Designing an antibody Fv against a Leptonema illini DNA polymerase beta domain protein

The chemical problem at this site is to bury nonpolar side chains, spread over helices and strands, while accommodating the lysines, carboxylates and backbone groups among them. The target is the DNA polymerase beta domain protein region from Leptonema illini. All structures and changes in binding described here are computational predictions, and none has been confirmed by measurement.

Target sequence: MGLELTAELANICAKWQISQLSVFGSFARGQARADSDIDLLVVFAPSAQIGLLDHVRMQRDFESYFGRPVDIITQSALDRMSNSARKEDIVKHLKIIYAA

Starting Fv: VH: QVQLVQSGAEMKKPGASVKVSCKASGYTYSLYFIHWVRQAPGQGLEWMGWIIISIGATNYAQKFQDWVTMTRDTSINTAYMELRLRSDDTAVYYCARNSPERPFFIPADWGQGTLVTVSS VL: DIQMTQSPSFLSASVGDRVTITCRASQGISRILAWYQQKPGKAPKLLIYAADKLERGVPSRFGGSGSGTEFTLTISSLQPEDFATYYCQQGITAPPTFGPGTKVEIK

Predicted structure:
């Protein structure tokens, strides 16, 4: 499944100035199917400057690494999420795979 | 500098409830957890649950799910832990919070602790 | 839930000694492992996060290592203020869980 921290995954996180990377959704629950997307929560370092084009490139890097589609939510997007039930579900089932 | 200041010691009987407060001072961030951790005399640390301050969502350890209620009042930056007490609940109760640049589930800043003594 | 164990439960050491404490997790926790110091009557104090990162203000004689399921805390030259109980804690997933502690006493 590739969820263990590797040097390659850590290098991707460093490239994008990620201070914490977590999995949520079906992968975090151990309910992933062979065709499931990987849901990631990304926390950037305070000094990071990440734009919209960077988001697309970052997503491609993770998709190449995991070998499957990846959905990325940033911490700021999670904070602004109005659906409290969804937010709670995400946070309750986080699995942290990288910390800087 | 973040400080967590807890309410004072309590003496209670089995069957009563206790409500411990935890007031945070200093700046906070949006994914802000208050953890509650207890320590019985001479024993180790036991995680009881957390509350996400921004939305009030809680996650309780299975052992405490029917016994504890965690709440907060964001207007005064205070979290609360209320526990329905049994005779073996004598312990120091700590609140603790994560820090901005630390993993979410690693409490970094701890309150001074609140001793709750349960005696008949 | 992820169970954490520590060894030894107790150790007796002299000032200047090198001290090593081991922590094991019941399943892989990557590097998401913290170490805390607790002195009698005081709250735990975070020493190390992410297995080997020193919290700000922590003396450099403290060091951590490990990943996966096995981790160590090392104090390279024990000082009088280091006599305390040390706890490891995994933070990879809820519920966060603590090891049972290692008490370091003066010999």
């Amino acid at each position: 499944m590739g969820l263990e921290l590797t040097a390659e995954l850590a290098n991707i996180c460093a490239k994008w100035q990620i201070s914490q990377l977590s999995v949520f959704g079906s992968f975090a629950r151990g309910q992933a199917r062979a065709d499931s997307d990987i849901d990631l929560l990304v926390v950037f370092a305070p000094s990071a400057q990440i734009g919209l084009l960077d988001h697309v490139r970052m997503q491609r890097d993770f998709e190449s690494y995991f070998g499957r589609p990846v959905d990325i939510i940033t911490q700021s997007a999670l904070d602004r999420m109005s659906n409290s039930a969804r937010k709670e579900d995400i946070v309750k089932h986080l699995k942290i795979i990288y910390a800087a | 500098q973040v400080q967590l200041v807890q309410s004072g010691a309590e003496m209670k009987k089995p069957g009563a409830s206790v409500k411990v407060s935890c007031k945070a001072s200093g700046y906070t961030y949006s994914l802000y957890f208050i953890h509650w951790v207890r320590q019985a005399p001479g024993q180790g640390l036991e995680w009881m649950g957390w509350i996400i301050i921004s939305i009030g969502a809680t996650n309780y350890a299975q052992k405490f799910q029917d016994w504890v209620t965690m709440t907060r009042d964001t207007s005064i930056n205070t979290a609360y832990m209320e526990l329905r007490l049994r005779s073996d609940d004598t312990a120091v109760y700590y609140c603790a919070r994560n820090s901005p640049e630390r993993p979410f589930f690693i409490p970094a800043d701890w309150g001074q602790g609140t001793l709750v003594t349960v005696s008949s | 839930d992820i169970q954490m164990t520590q060894s030894p439960s107790f150790l007796s050491a002299s000032v200047g000694d090198r001290v090593t404490i081991t922590c094991r997790a019941s399943q892989g926790i990557s590097r998401i492992l913290a170490w805390y110091q607790q002195k009698p009557g005081k709250a735990p104090k975070l020493l190390i996060y992410a297995a080997d990162k020193l919290e700000r203000g922590v003396p450099s004689r403290f060091g951590g290592s490990g990943s996966g399921t096995e981790f160590t805390l090392t104090i390279s030259s024990l000082q009088p203020e280091d006599f305390a109980t040390y706890y490891c804690q995994q933070g990879i997933t809820a519920p966060p869980t603590f090891g049972p502690g290692t008490k370091v006493e003066i010999k």

Antibody residues carry H: for the heavy chain or L: for the light chain, and target residues have no prefix. Numbering is sequential along each chain. Each mutant is compared with the parent sequence, the best design up to that point.

1. H:Ile55Asp replaces a CDR-H2 side chain that rests against helical Lys87. The mutation is predicted to destabilize the complex severely. No reliable pose emerges, so the new contacts are unknown. Aspartate might seem a natural partner for lysine, but it probably sacrifices nonpolar contact and brings negative charge close to Glu88.

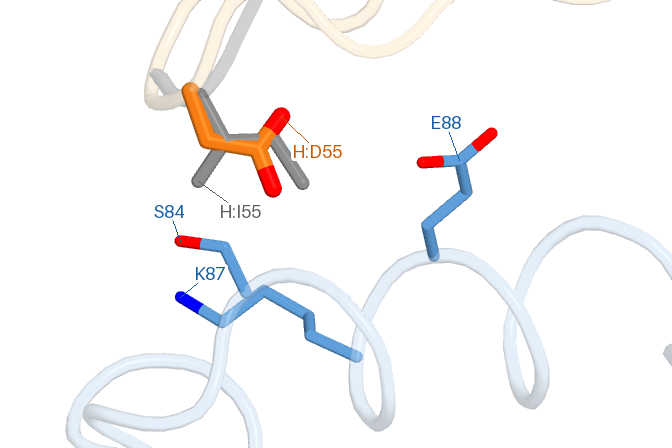
H:Ile55Asp laid onto the parent's pose near Ser84, Lys87 and Glu88, with the old side chain gray, the new one orange and target residues blue. Only one of the repeated predictions is pictured each time, with dashes for its possible hydrogen bonds; the discussion ignores those that don't recur across predictions.

2. H:Ser30Ala/H:Asn59Arg changes a CDR-H1 serine that hydrogen-bonds to Asp79 and a CDR-H2 asparagine lying against Lys92. The pair is computed to be highly unfavorable, and the binder cannot be placed with confidence. Losing the hydroxyl or setting arginine beside lysine could each be responsible.

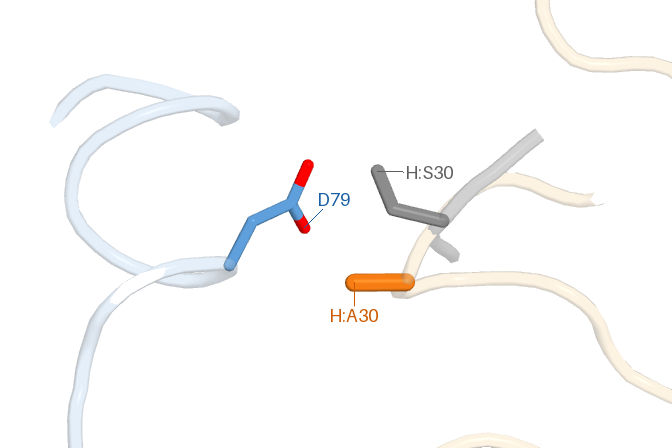
H:Ser30Ala shown with target Asp79.

3. L:Ser30Gly removes a CDR-L1 side chain that only grazes Leu5 and Ile97. This is predicted to stabilize the complex, and the mutant becomes the parent sequence. Glycine makes no persistent target contact, and H:Leu31 loses its contact with Leu78. Added loop freedom may help, but the contacts do not explain the gain.

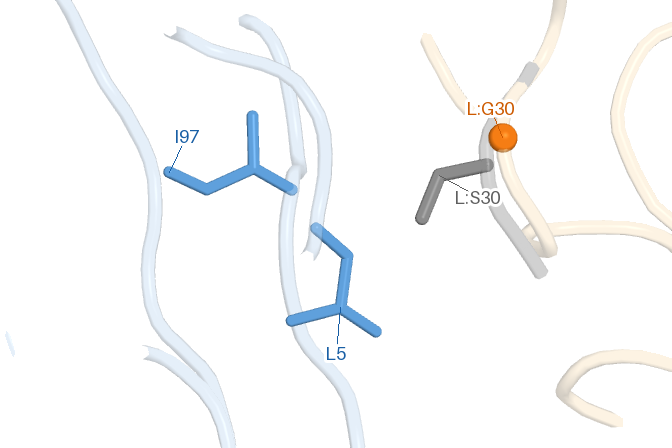
L:Ser30Gly shown with target Leu5 and Ile97.

4. L:Ala94Ile enlarges a CDR-L3 residue in marginal contact with Lys92. The computed effect is strongly unfavorable, with no dependable pose. There may be too little room here for a branched side chain.

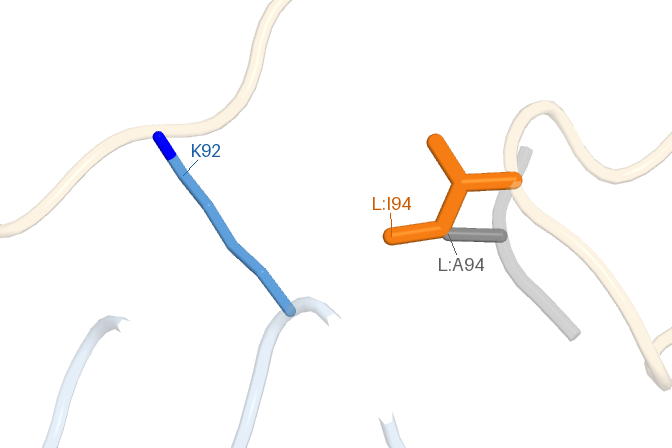
L:Ala94Ile laid onto the parent's pose beside Lys92.

5. L:Gly30Ser/L:Lys53Pro restores serine where glycine has no steady contact and replaces a CDR-L2 lysine lying against Ala100. The combination is computed to be favorable, and both mutations are carried forward. Serine now hydrogen-bonds to the backbone of Ile97, while proline only brushes Ala100. Since the proline is now the sole difference from the starting Fv, it appears to be the useful change, perhaps because it stiffens its loop.

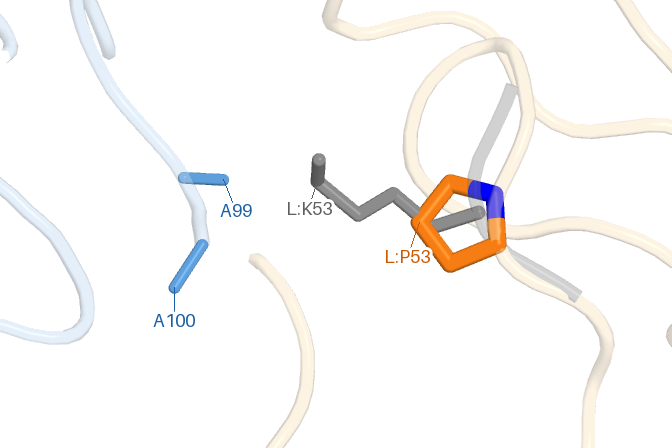
L:Lys53Pro shown with target Ala99 and Ala100.

6. H:Tyr29Ser/H:Phe33Tyr alters a tyrosine with no lasting target contact and a phenylalanine that covers Val91. A large destabilization of the complex is predicted. The binder shifts, H:Tyr33 leaves Val91 and just reaches Ile96, and H:Ile55 loses contact with Glu88. The added hydroxyl may suit the nonpolar patch poorly, or CDR-H1 may need H:Tyr29 to hold its shape.

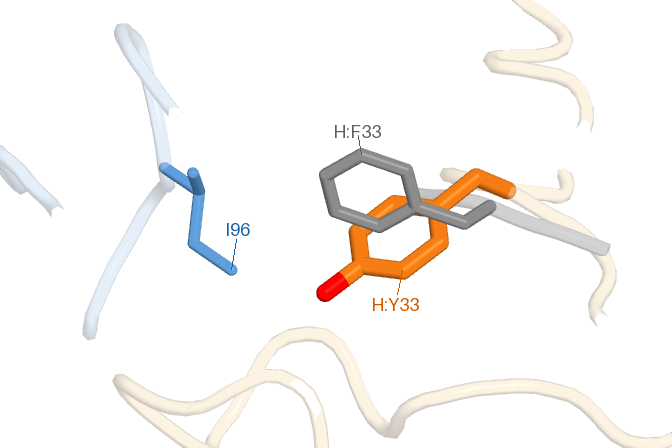
H:Phe33Tyr near Ile96, with the parent binder laid onto the new pose.

7. H:Thr58His/L:Gly91Leu changes a threonine whose backbone hydrogen-bonds to Lys92 and a CDR-L3 glycine that skims Ile96. Together they are computed to be very unfavorable, and the pose is uncertain. Histidine keeps the same backbone groups, so crowding by leucine is a plausible cause, although neither mutation is tested alone.

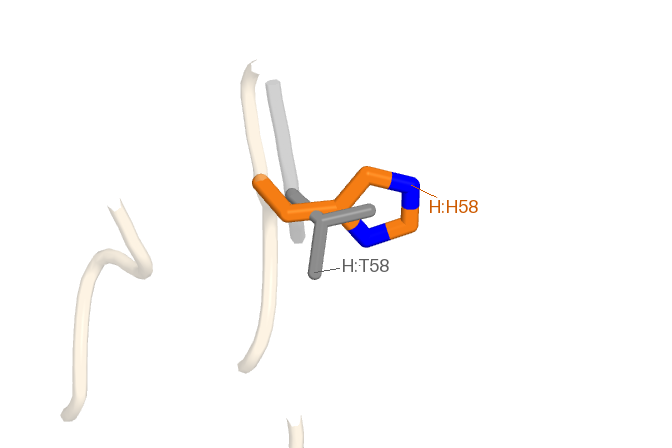
H:Thr58His laid onto the parent's pose, with no target residue close enough to be drawn.

8. H:Phe33Arg/H:Phe105Ile replaces the ring on Val91 and a CDR-H3 ring on Leu94 and Ile96. The mutant is predicted to destabilize the complex greatly and yields no trustworthy pose. Arginine would bring charge onto a hydrophobic surface, and isoleucine would cover less of it. Either could account for the result.

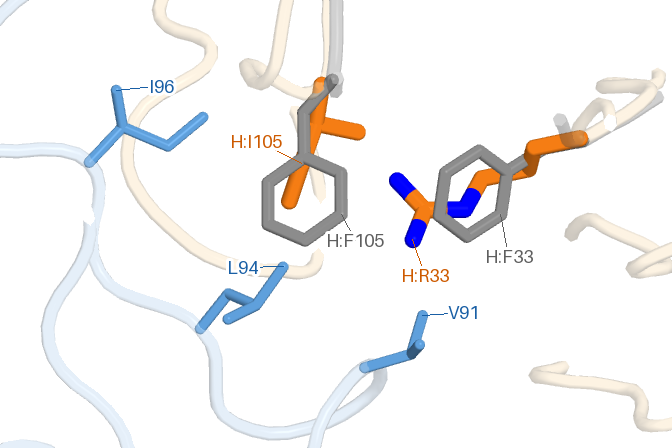
H:Phe33Arg/H:Phe105Ile laid onto the parent's pose near Val91, Leu94 and Ile96.

9. H:Phe104Asn changes the CDR-H3 residue that nestles among Gln20, Leu41, Val43, Gln75, Leu94 and Ile96, with its backbone hydrogen-bonded to Gln20. This single mutation is computed to be highly unfavorable. The binder has no well-defined placement, and the likely reason is that a small amide cannot fill a largely hydrophobic pocket.

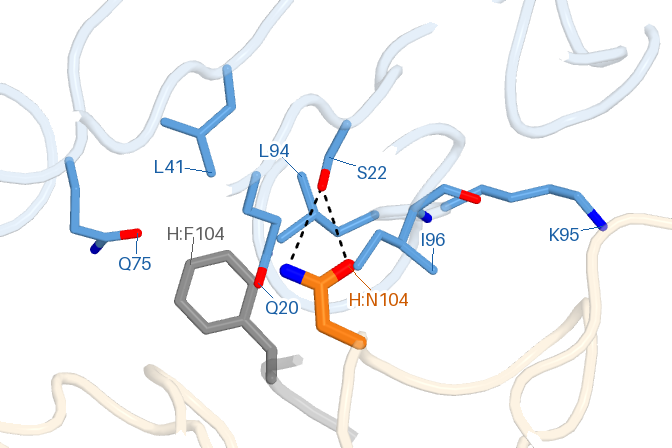
H:Phe104Asn shown with target Gln20, Ser22, Leu41, Gln75, Leu94, Lys95 and Ile96.

10. H:Ile55Trp substitutes the isoleucine now lying against Lys87 and Glu88. It is predicted to stabilize the complex and enters the parent sequence. The indole keeps those contacts, extends to Leu78 and Val91, and hydrogen-bonds to Asp79. Elsewhere, H:Pro103 gains contact with Ala99, and the H:Arg102 backbone loses its hydrogen bond to Gln20. Tryptophan probably suits these helices because it offers both a broad nonpolar face and an NH donor for the carboxylate, neither of which aspartate supplies.

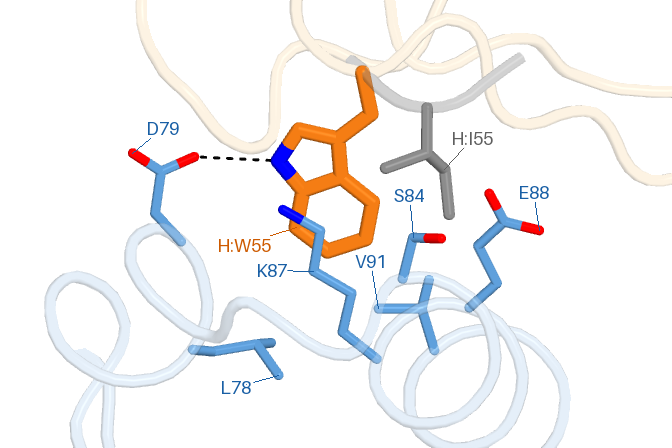
H:Ile55Trp shown with target Leu78, Asp79, Ser84, Lys87, Glu88 and Val91.

11. H:Phe104Trp/L:Ser30Asn changes the pocket phenylalanine, here touching Gln20, Leu41, Val43 and Leu94, and the serine bonded to the Ile97 backbone. The computed result is favorable, and both mutations are retained. Tryptophan preserves the old contacts, including the backbone bond to Gln20, reaches Leu78 and hydrogen-bonds to Gln75. H:Phe105 gains contact with Val91, and L:Asn30 keeps the bond to Ile97. Fuller occupation of the pocket is an attractive explanation, but the asparagine may share the credit.

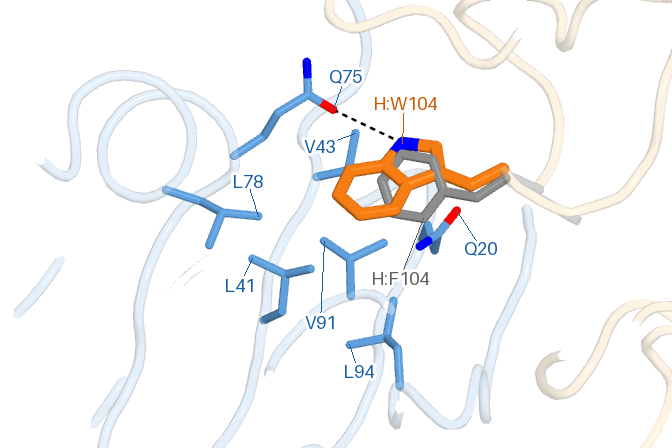
H:Phe104Trp shown with target Gln20, Leu41, Val43, Gln75, Leu78, Val91 and Leu94.

12. H:Trp55Leu/L:Asn30Glu replaces the indole spanning Leu78, Asp79, Lys87, Glu88 and Val91, along with the amide bonded to Ile97. The complex is predicted to be sharply destabilized. Leucine retains only Lys87, H:Trp50 and H:Phe105 come away from Val91, and H:Trp104 loses its bond to Gln75. Glutamate touches Glu4, Leu5 and Ile97 and hydrogen-bonds to the Leu5 backbone, while H:Ser30 engages Asp79 and L:Thr93 meets Lys95. These gains evidently do not compensate. The cost may come from thinner coverage of the helices, from placing a carboxylate near Glu4, or from both.

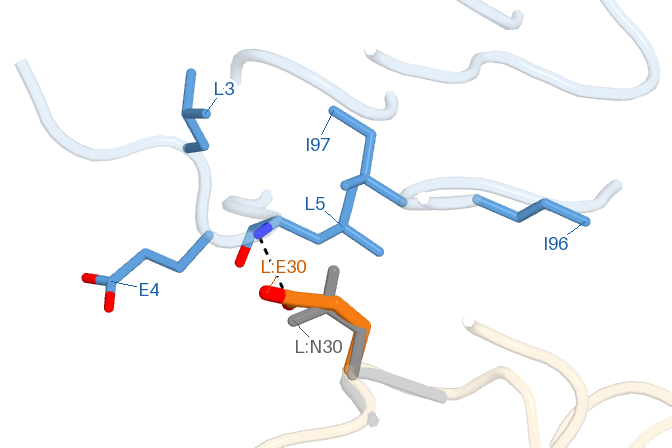
L:Asn30Glu shown with target Leu3, Glu4, Leu5, Ile96 and Ile97.

13. H:Trp104Ser removes the ring that fills the Leu41 and Val43 pocket and bonds to Gln75. The mutation is computed to be unfavorable. Serine keeps the backbone bond to Gln20 and adds a side-chain bond to it, but the pocket contacts disappear, as do those of H:Trp55 with Glu88 and H:Phe105 with Val91. Hydrogen bonds also form from H:Ser30 to Asp79 and from the H:Thr58 backbone to Lys92. Taken with the asparagine mutant, this suggests that polar contacts cannot substitute for buried aromatic bulk here.

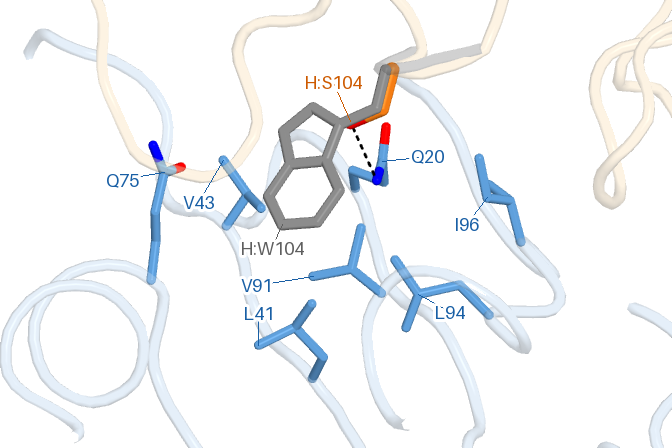
H:Trp104Ser shown with target Gln20, Leu41, Val43, Gln75, Val91, Leu94 and Ile96.

14. H:Asn59Pro/L:Arg31Leu changes the asparagine against Lys92 and a CDR-L1 arginine at the fringe of Leu5. This pair is predicted to destabilize the complex. Proline has no steady target contact, and leucine remains as peripheral as arginine was. H:Ser54 gains a bond to Asp79, while H:Trp55 loses Glu88. Proline may disturb the end of CDR-H2, though the light-chain mutation could also contribute.

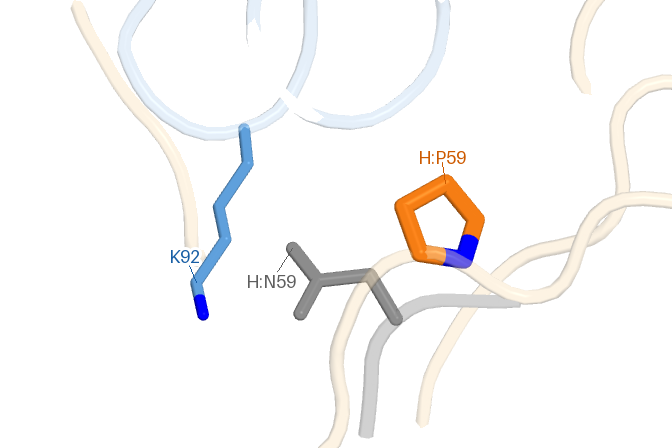
H:Asn59Pro shown with target Lys92.

15. H:Leu31Val shortens a CDR-H1 side chain resting on Gln75. Predicted stability is essentially unchanged, and the parent sequence stays. Valine touches both Gln75 and Asp79, while H:Trp55 loses Glu88 and H:Pro103 loses Ala99. This position seems to accept either aliphatic residue.

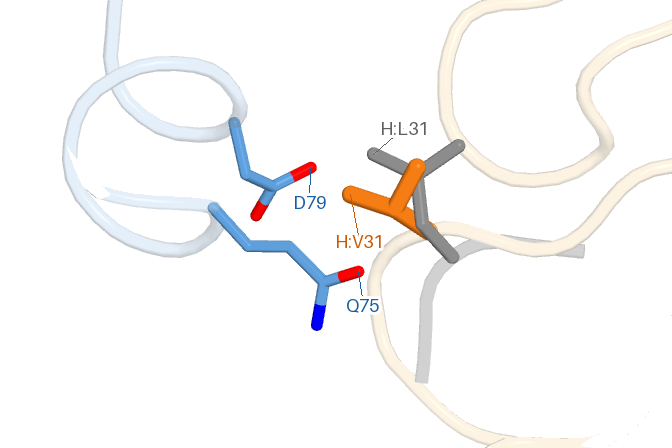
H:Leu31Val shown with target Gln75 and Asp79.

16. H:Trp50Leu/L:Asn30Ala replaces a CDR-H2 ring on Val91 and the asparagine bonded to the Ile97 backbone. The mutant is computed to be unfavorable. Leucine makes no sustained target contact, and alanine only grazes Ile97. H:Asn59 leaves Lys92, although H:Ser54 bonds to Asp79. Reduced coverage of Val91 and the lost bond to Ile97 are both plausible causes, but glycine's earlier showing at L:30 suggests that this bond is not always needed.

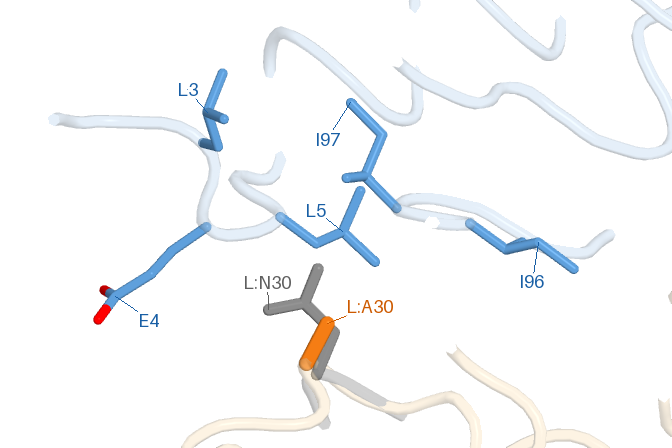
L:Asn30Ala shown with target Leu3, Glu4, Leu5, Ile96 and Ile97.

The best design is mutant 11, which differs from the starting Fv by H:Ile55Trp/H:Phe104Trp/L:Ser30Asn/L:Lys53Pro. It is predicted to form a much more stable complex, with a confidently modelled interface.

Final Fv: VH: QVQLVQSGAEMKKPGASVKVSCKASGYTYSLYFIHWVRQAPGQGLEWMGWIIISWGATNYAQKFQDWVTMTRDTSINTAYMELRLRSDDTAVYYCARNSPERPWFIPADWGQGTLVTVSS VL: DIQMTQSPSFLSASVGDRVTITCRASQGINRILAWYQQKPGKAPKLLIYAADPLERGVPSRFGGSGSGTEFTLTISSLQPEDFATYYCQQGITAPPTFGPGTKVEIK

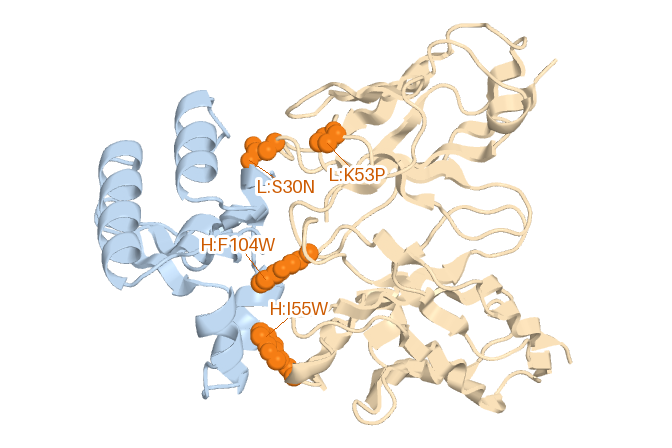
The whole final complex, with the target pale blue, the binder pale orange and side chains that differ from the start as orange spheres.

For this target, the predictions favor large aromatic side chains that also carry a hydrogen-bond donor at two positions. Tryptophan at H:104 fills the pocket lined by Leu41, Val43, Leu78 and Leu94 while bonding to Gln75. Tryptophan at H:55 covers the helical surface from Leu78 to Val91 while bonding to Asp79. Between them, the modelled interface has H:Phe33, H:Trp50, H:Ile52 and H:Phe105 around Val91, and these appear best kept, although the evidence for the aromatic ones comes from paired mutations and H:Ile52 is untested.

On the light chain, the favored design pairs the L:Ile92 backbone with Ile96, bonds L:Thr93 to the Leu94 backbone, and has a small neutral residue at L:30 and proline at L:53. The predictions argue against small polar residues at H:104, aspartate at H:55 and added bulk at L:94. More tentatively, they disfavor a hydroxyl or charge at H:33, arginine or proline at H:59, leucine at L:91 and glutamate at L:30. Extra hydrogen bonds at the rim are not predicted to make up for lost hydrophobic packing.